A minibinder against phospholipase C gamma 2

Phospholipase C gamma 2 is a signalling enzyme that cleaves the membrane lipid PIP2. The site on the mammalian fragment studied here combined nonpolar side chains from helices and strands with charged residues and exposed backbone.

Target sequence: MSTTVNVDSLAEYEKSQIKRALELGTVMTVFSFRKSTPERRTVQVIMETRQVAWSKTADKIEGFLDIMEIKEIRPGKNSKDFERAKAVRQKEDCCFTILYGTQFVLSTLSLAVG

The starting binder, with 89 residues in three helices: SEEEYDFEEFFDLLEAQIDEWERRVRGSSSAARAAARIARFLVALIRAIFREYAEERRREGGDGEDDERLRRIWREYFRYLRRRRRRRR

Backbone model:
């Protein structure tokens, strides 16, 4: 059996680790302009239904979005969800926003890792 | 026309934005690096889903139902991108 190890193999290993972490669930902070306090949620990718889901507890999904309805992923704190005072100290490099929905109803999911 | 916008070009632009983010955070915290990697994975996943739909359409000779769904999705992306370009900062 011959196995080739190179830079591409390391990159594929890292991609596999991120995929696994998202399928199992990754705890992130959710910022919302509608709420005074950011909240911790488990964010996961559900490949079977092609959704990003988030939940307060490990056994109950509170919300989800259709991956095909994602219109943009914005790095940083570039949404109104980050404008409340409790977001000021959140480091921009750890943040991004998923813009999703239909042409009539666009929503944001604004997240910080860590 | 709105339907002439290639979705591959759209995803090239998204990936370039994330490439710049990943370069910026390379010497930063593990949380920042993880955020960029998660975003890259999501963009790659979206791109793969659209490629699979486009490939299935080509193989099956352009099934009308799948063609209409893909055309609607592309129209919505194109319309969103036009509005984004016109928006002042």
């Amino acid at each position: 059996m011959s196995t080739t190890v190179n830079v591409d193999s390391l990159a594929e290993y890292e991609k596999s680790q991120i995929k696994r972490a998202l399928e199992l669930g990754t705890v992130m902070t959710v910022f919302s302009f509608r709420k005074s306090t950011p909240e911790r949620r488990t964010v996961q990718v559900i490949m079977e239904t092609r959704q990003v889901a988030w939940s307060k507890t490990a056994d109950k999904i509170e919300g989800f979005l259709d991956i095909m309805e994602i219109k943009e992923i914005r790095p940083g704190k570039n949404s109104k969800d980050f404008e409340r005072a409790k977001a000021v100290r959140q480091k921009e490099d750890c943040c991004f926003t998923i813009l999703y929905g239909t042409q009539f109803v666009l929503s944001t999911l604004s997240l910080a890792v860590g | 026309s709105e339907e002439e916008y290639d979705f591959e070009e759209f995803f090239d632009l998204l990936e370039a934005q994330i490439d710049e983010w990943e370069r910026r955070v390379r010497g930063s915290s593990s949380a920042a690096r993880a955020a960029a990697r998660i975003a890259r994975f999501l963009v790659a996943l979206i791109r793969a889903i659209f490629r699979e739909y486009a490939e299935e359409r080509r193989r099956e000779g352009g099934d009308g139902e799948d063609d209409e769904r893909l055309r609607r999705i592309w129209r919505e992306y194109f319309r969103y991108l036009r509005r984004r370009r016109r928006r002042r900062r």

All structures were predicted, and every verdict on binding was computed from them rather than measured. Each mutant carried swaps in the incumbent, the best binder so far.

The first mutant, E76D, shortened a helix 3 glutamate that grazed target K71 and the G101–Q103 loop. It scored level with the start and was set aside. The aspartate kept the charge and remained on the fringe of the interface.

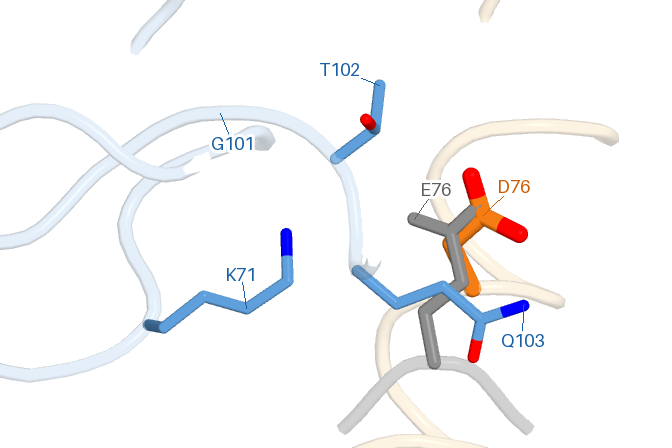
E76D beside target K71 and G101–Q103, with the old side chain gray, the new one orange and target residues blue. In every panel, a dashed line is a polar contact in that particular model; the text goes by what most predictions agree on, which may be fewer bonds.

In helix 2, A32L enlarged an alanine resting on target D93, while I46V trimmed an isoleucine against target I67 and I70. The pair was predicted to weaken binding. The leucine met target C94 instead, and the valine hardly reached its partners. Looser packing may have contributed, but neither swap was tested alone.

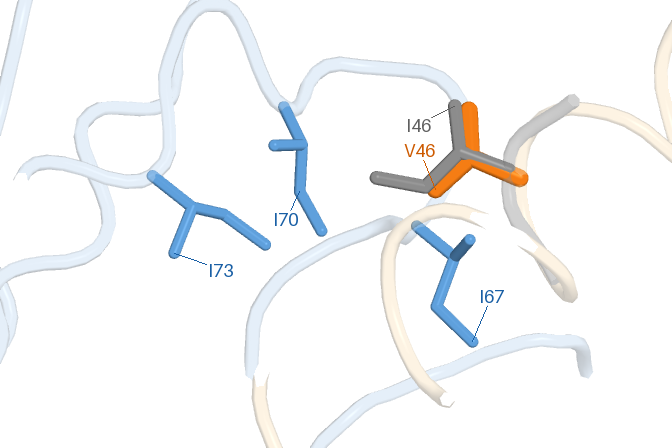
I46V with target I67, I70 and I73.

F10H replaced a helix 1 phenylalanine that only brushed target K71. The calculation favored it, and it became the incumbent. Histidine hydrogen-bonded to the K71 backbone, and binder L14 settled against target E72. A ring with polar nitrogens probably suited this exposed backbone better than a hydrocarbon ring.

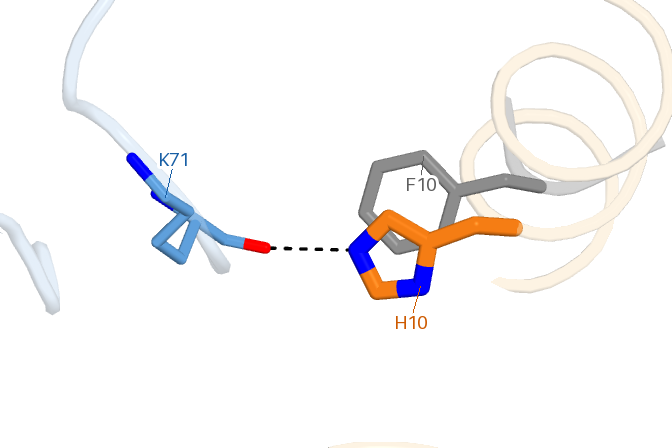
F10H with target K71.

W21Y changed a helix 1 tryptophan that lay on target P75, C95 and F96 and bonded to the D93 backbone. With it came R37K in helix 2, where arginine paired with target E14 and touched I18. Predicted binding was essentially unchanged. Tyrosine gave up F96 but bonded to the backbones of both D93 and C95, perhaps in compensation, while lysine kept only I18.

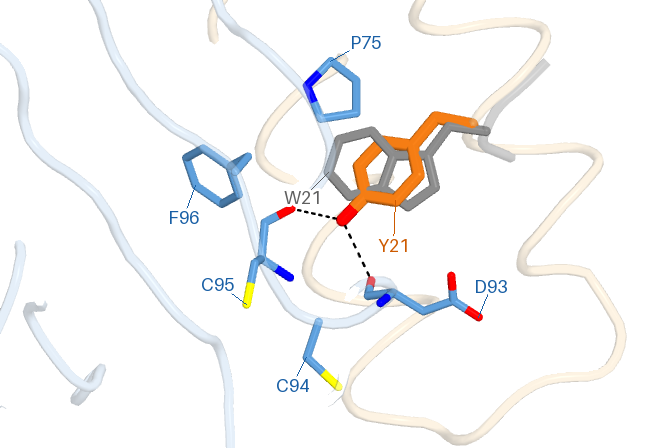
W21Y with target P75 and D93–F96.

I49L altered a helix 2 isoleucine lodged against target R50, I67 and M68. The calculation showed no preference. Leucine, equally large and nonpolar, kept the same partners.

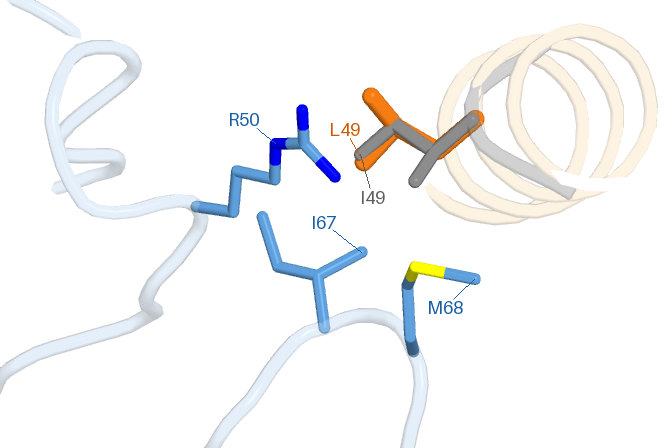
I49L with target R50, I67 and M68.

W21Y was then made alone, removing the indole from target P75, C95 and F96. This mutant scored alongside the incumbent. Tyrosine again exchanged some packing for a bond to the target's C95 backbone, apparently an even trade.

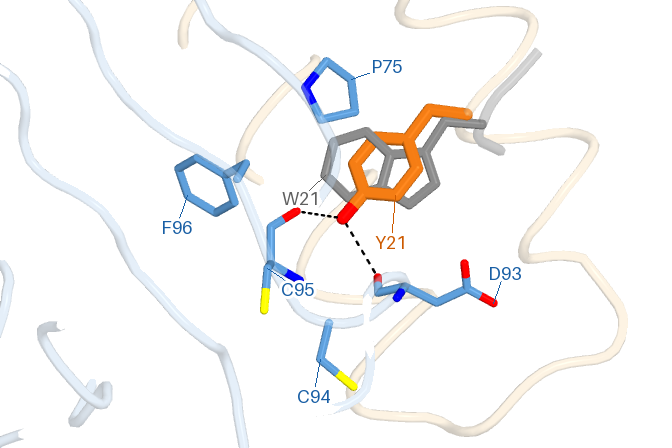
W21Y near target P75, D93, C95 and F96.

The same W21Y swap was next combined with I46A, which cut back an isoleucine touching target I70. Predicted binding held steady. Tyrosine made its backbone bonds, alanine grazed target I67, and binder Q17 and A35 picked up target P75 and F96, respectively. Bulk at position 46 seemed dispensable here, which cautioned against blaming I46V alone for the earlier decline.

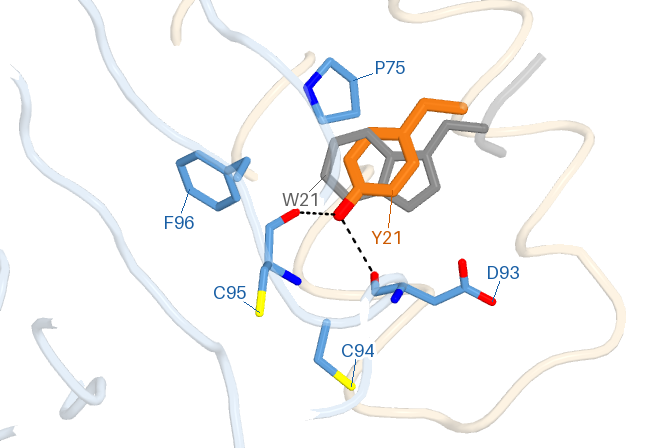
W21Y among target P75 and D93–F96.

A34H in helix 2 and R83W in helix 3 changed residues that skimmed target V113 and Q103, respectively. The mutant was neither favored nor disfavored. Histidine rested on V113 and tryptophan on target F104, while binder I38 lost target I18. Added contact at the rim evidently did not guarantee a gain.

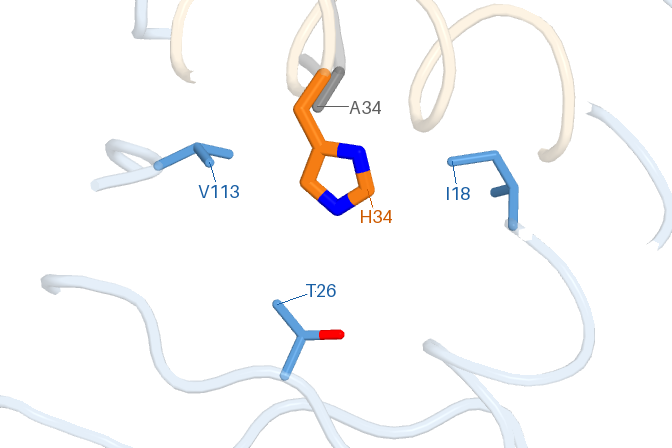
A34H with target I18, T26 and V113.

F11R replaced a helix 1 ring lying loosely by target I70 and K71, and I49V shortened the isoleucine on target R50, I67 and M68. Together they scored below the incumbent. Valine kept those partners, but arginine found no lasting one, and binder H10 lost its bond to the target's K71 backbone. The phenylalanine may have helped position H10, although the swaps were not separated.

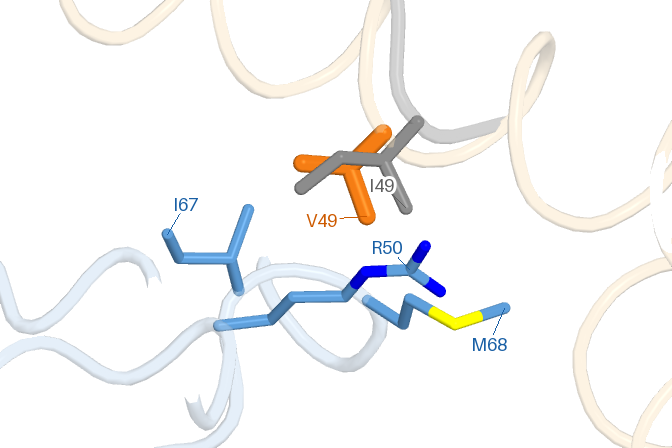
I49V with target R50, I67 and M68.

Another mutant joined W21Y, at the tryptophan covering target P75 and F96, to Y77L, at a helix 3 tyrosine leaning on target K71. It made no appreciable difference to the calculation. Y21 repeated its backbone bonds and L77 scarcely reached K71, suggesting that the ring at 77 contributed little.

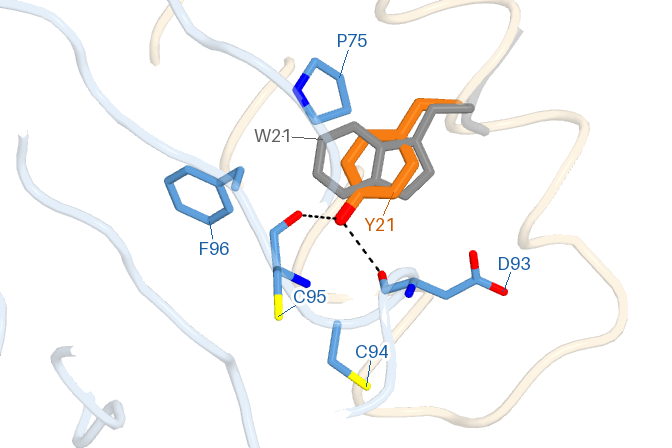
W21Y beside target P75, D93, C95 and F96.

In helix 3, L70K replaced a leucine at the edge of target M68, and E76D shortened a glutamate now resting on target Q103. This pair was predicted to strengthen binding and joined F10H in the incumbent. Lysine stayed peripheral, but aspartate formed a salt bridge with target K71, touched T102 and Q103, and bonded to the Q103 backbone. Binder Y77 also gained a bond to the target's I70 backbone. The shorter acid plausibly fitted this niche, yet E76D alone had been neutral in the starting design, so any benefit from it may have depended on L70K or F10H.

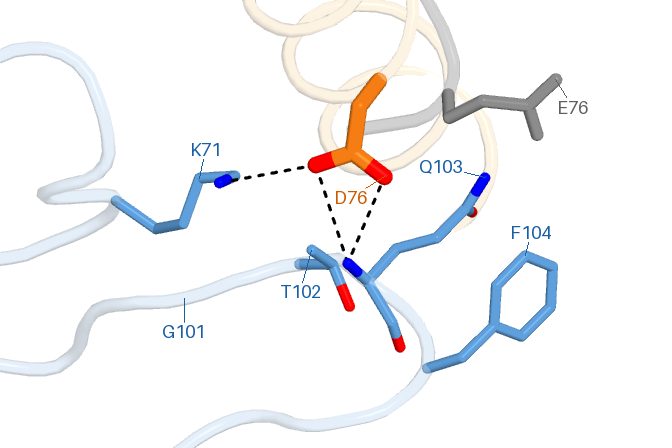
E76D with target K71 and G101–F104.

H10R exchanged the histidine bonded to the target's K71 backbone for a long, charged side chain. The calculation disfavored it. Arginine formed a salt bridge with target E72, but the histidine's bond vanished, as did those from binder Y77 to the target backbone. The new ion pair apparently could not replace that arrangement.

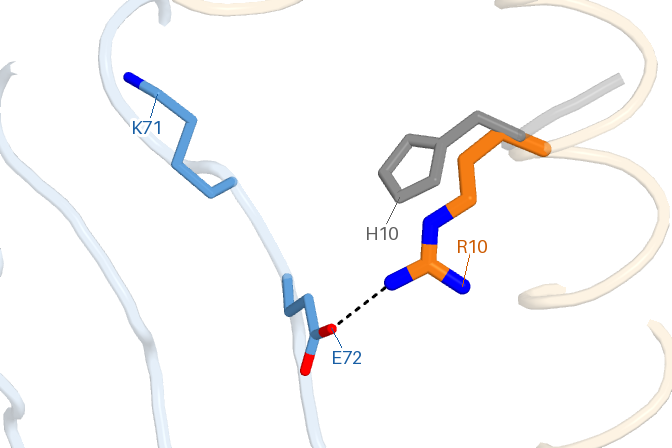
H10R with target K71 and E72.

W21Y returned on the updated incumbent, whose tryptophan contacted target P75, D93, C95 and F96. The two designs scored about equally. Tyrosine bonded to the D93 and C95 backbones, again seeming to offset its smaller surface.

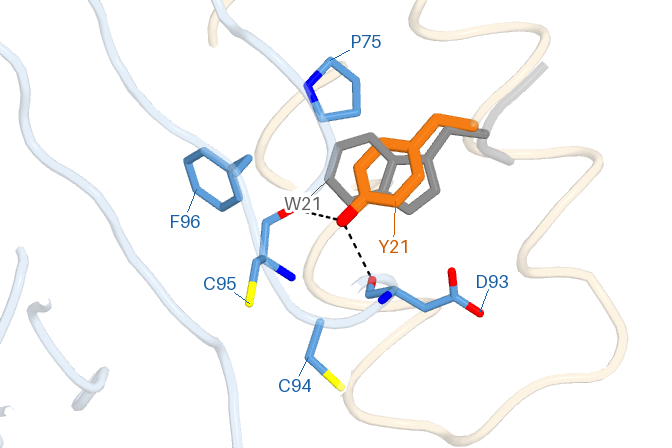
W21Y alongside target P75 and D93–F96.

I49Y enlarged the residue on target R50, I67 and M68, while Y77L removed a tyrosine now bonded to the target's I70 and K71 backbones. Predicted binding hardly moved. Y49 kept the same neighbours, suggesting room for a ring. L77 lost the bonds, while binder Y80 gained contact with target L99.

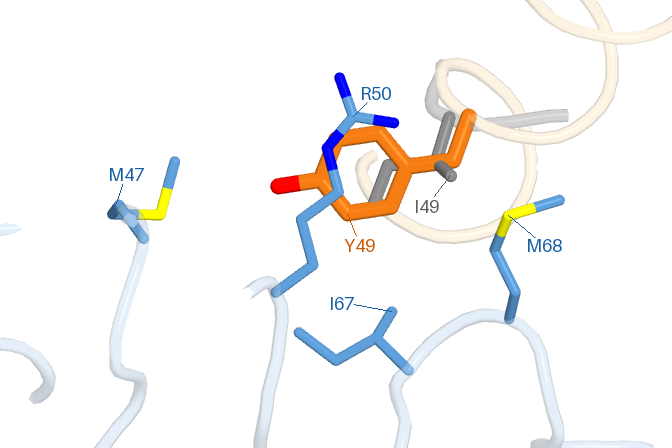
I49Y with target M47, R50, I67 and M68.

H10M replaced the histidine bonded to target K71, and A34E put an acid where alanine had skimmed target V113. The mutant fell below the incumbent in the calculation. Glutamate lay against V113, but methionine had no stable partner, and binder Y77 lost its backbone bonds. The resemblance to H10R pointed to the missing histidine, without excluding a cost from A34E.

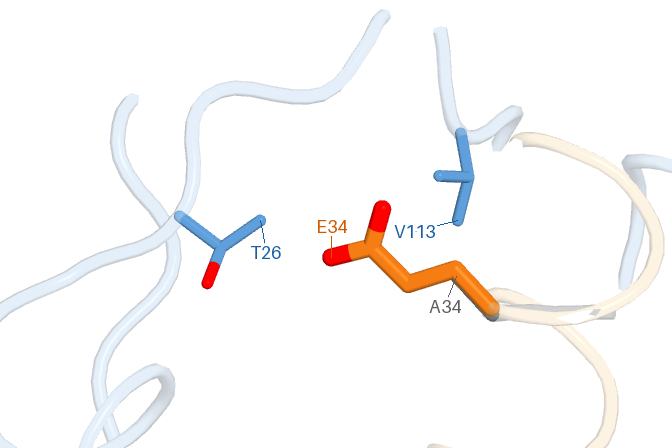
A34E with target T26 and V113.

R24K altered a helix 1 arginine paired with target D93, and I38V trimmed a helix 2 isoleucine among target I18, L22, M28 and F96. The predicted result was a tie. Lysine lost the salt bridge and valine lost M28, so neither contact appeared essential.

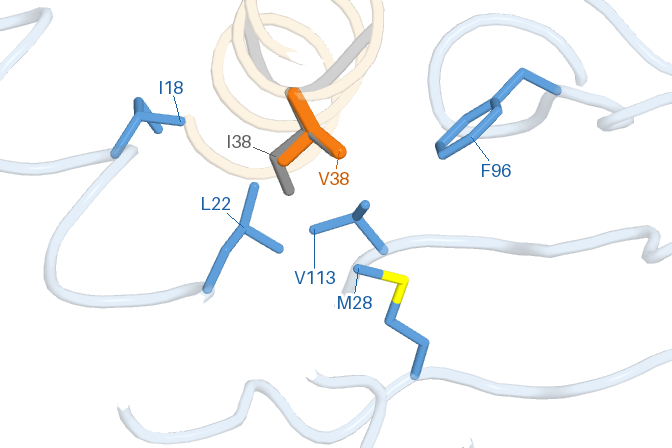
I38V with target I18, L22, M28 and F96.

F50H changed a helix 2 phenylalanine lying on target M68. Weaker binding was predicted. Histidine kept that contact and bonded to the M68 backbone, but binder I73 lost M68 and binder R69 lost its salt bridge to target D66. A polar ring probably unsettled the nonpolar cluster around the methionine.

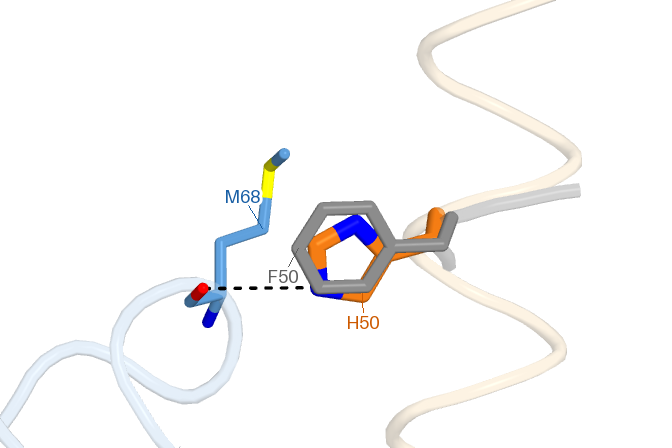
F50H with target M68.

Y77L alone removed the tyrosine that touched target I70 and K71 and bonded to their backbones. It scored on a par with the incumbent, which was retained. Leucine still touched K71, and binder Y80 gained target L99, but the backbone bonds and binder D76's salt bridge disappeared. The contacts did not explain why these losses cost so little.

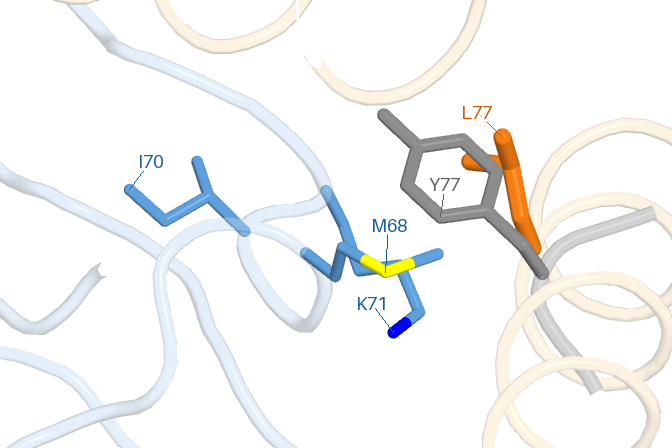
Y77L with target M68, I70 and K71.

The best design overall carried F10H, L70K and E76D, and scored far above the start: SEEEYDFEEHFDLLEAQIDEWERRVRGSSSAARAAARIARFLVALIRAIFREYAEERRREGGDGEDDERKRRIWRDYFRYLRRRRRRRR

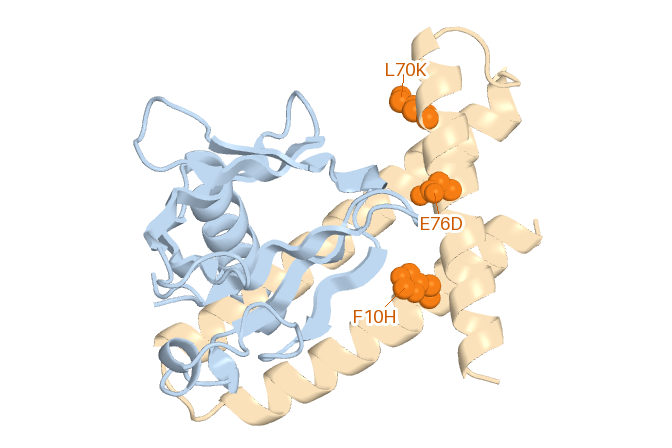
The final complex, with the target pale blue, the binder pale orange and side chains that differ from the start as orange spheres.

For this target, the predictions favored a binder with a nonpolar helix 2 face, running from I38 and F41 to I49 and F50, across target I18, L22, F96, I73, I67 and M68. Beside that face, they favored histidine at binder position 10, within reach of the target's K71 backbone, and aspartate at 76 together with lysine at 70. Binder position 21 accepted tryptophan or tyrosine, 49 accepted leucine or, alongside Y77L, tyrosine, and 77 did not need its ring.

The calculations argued against arginine at 10 and histidine at 50, and against the pairs A32L with I46V, F11R with I49V, and H10M with A34E. A new hydrogen bond or salt bridge was not enough by itself, and seemed most useful where the surrounding contacts survived.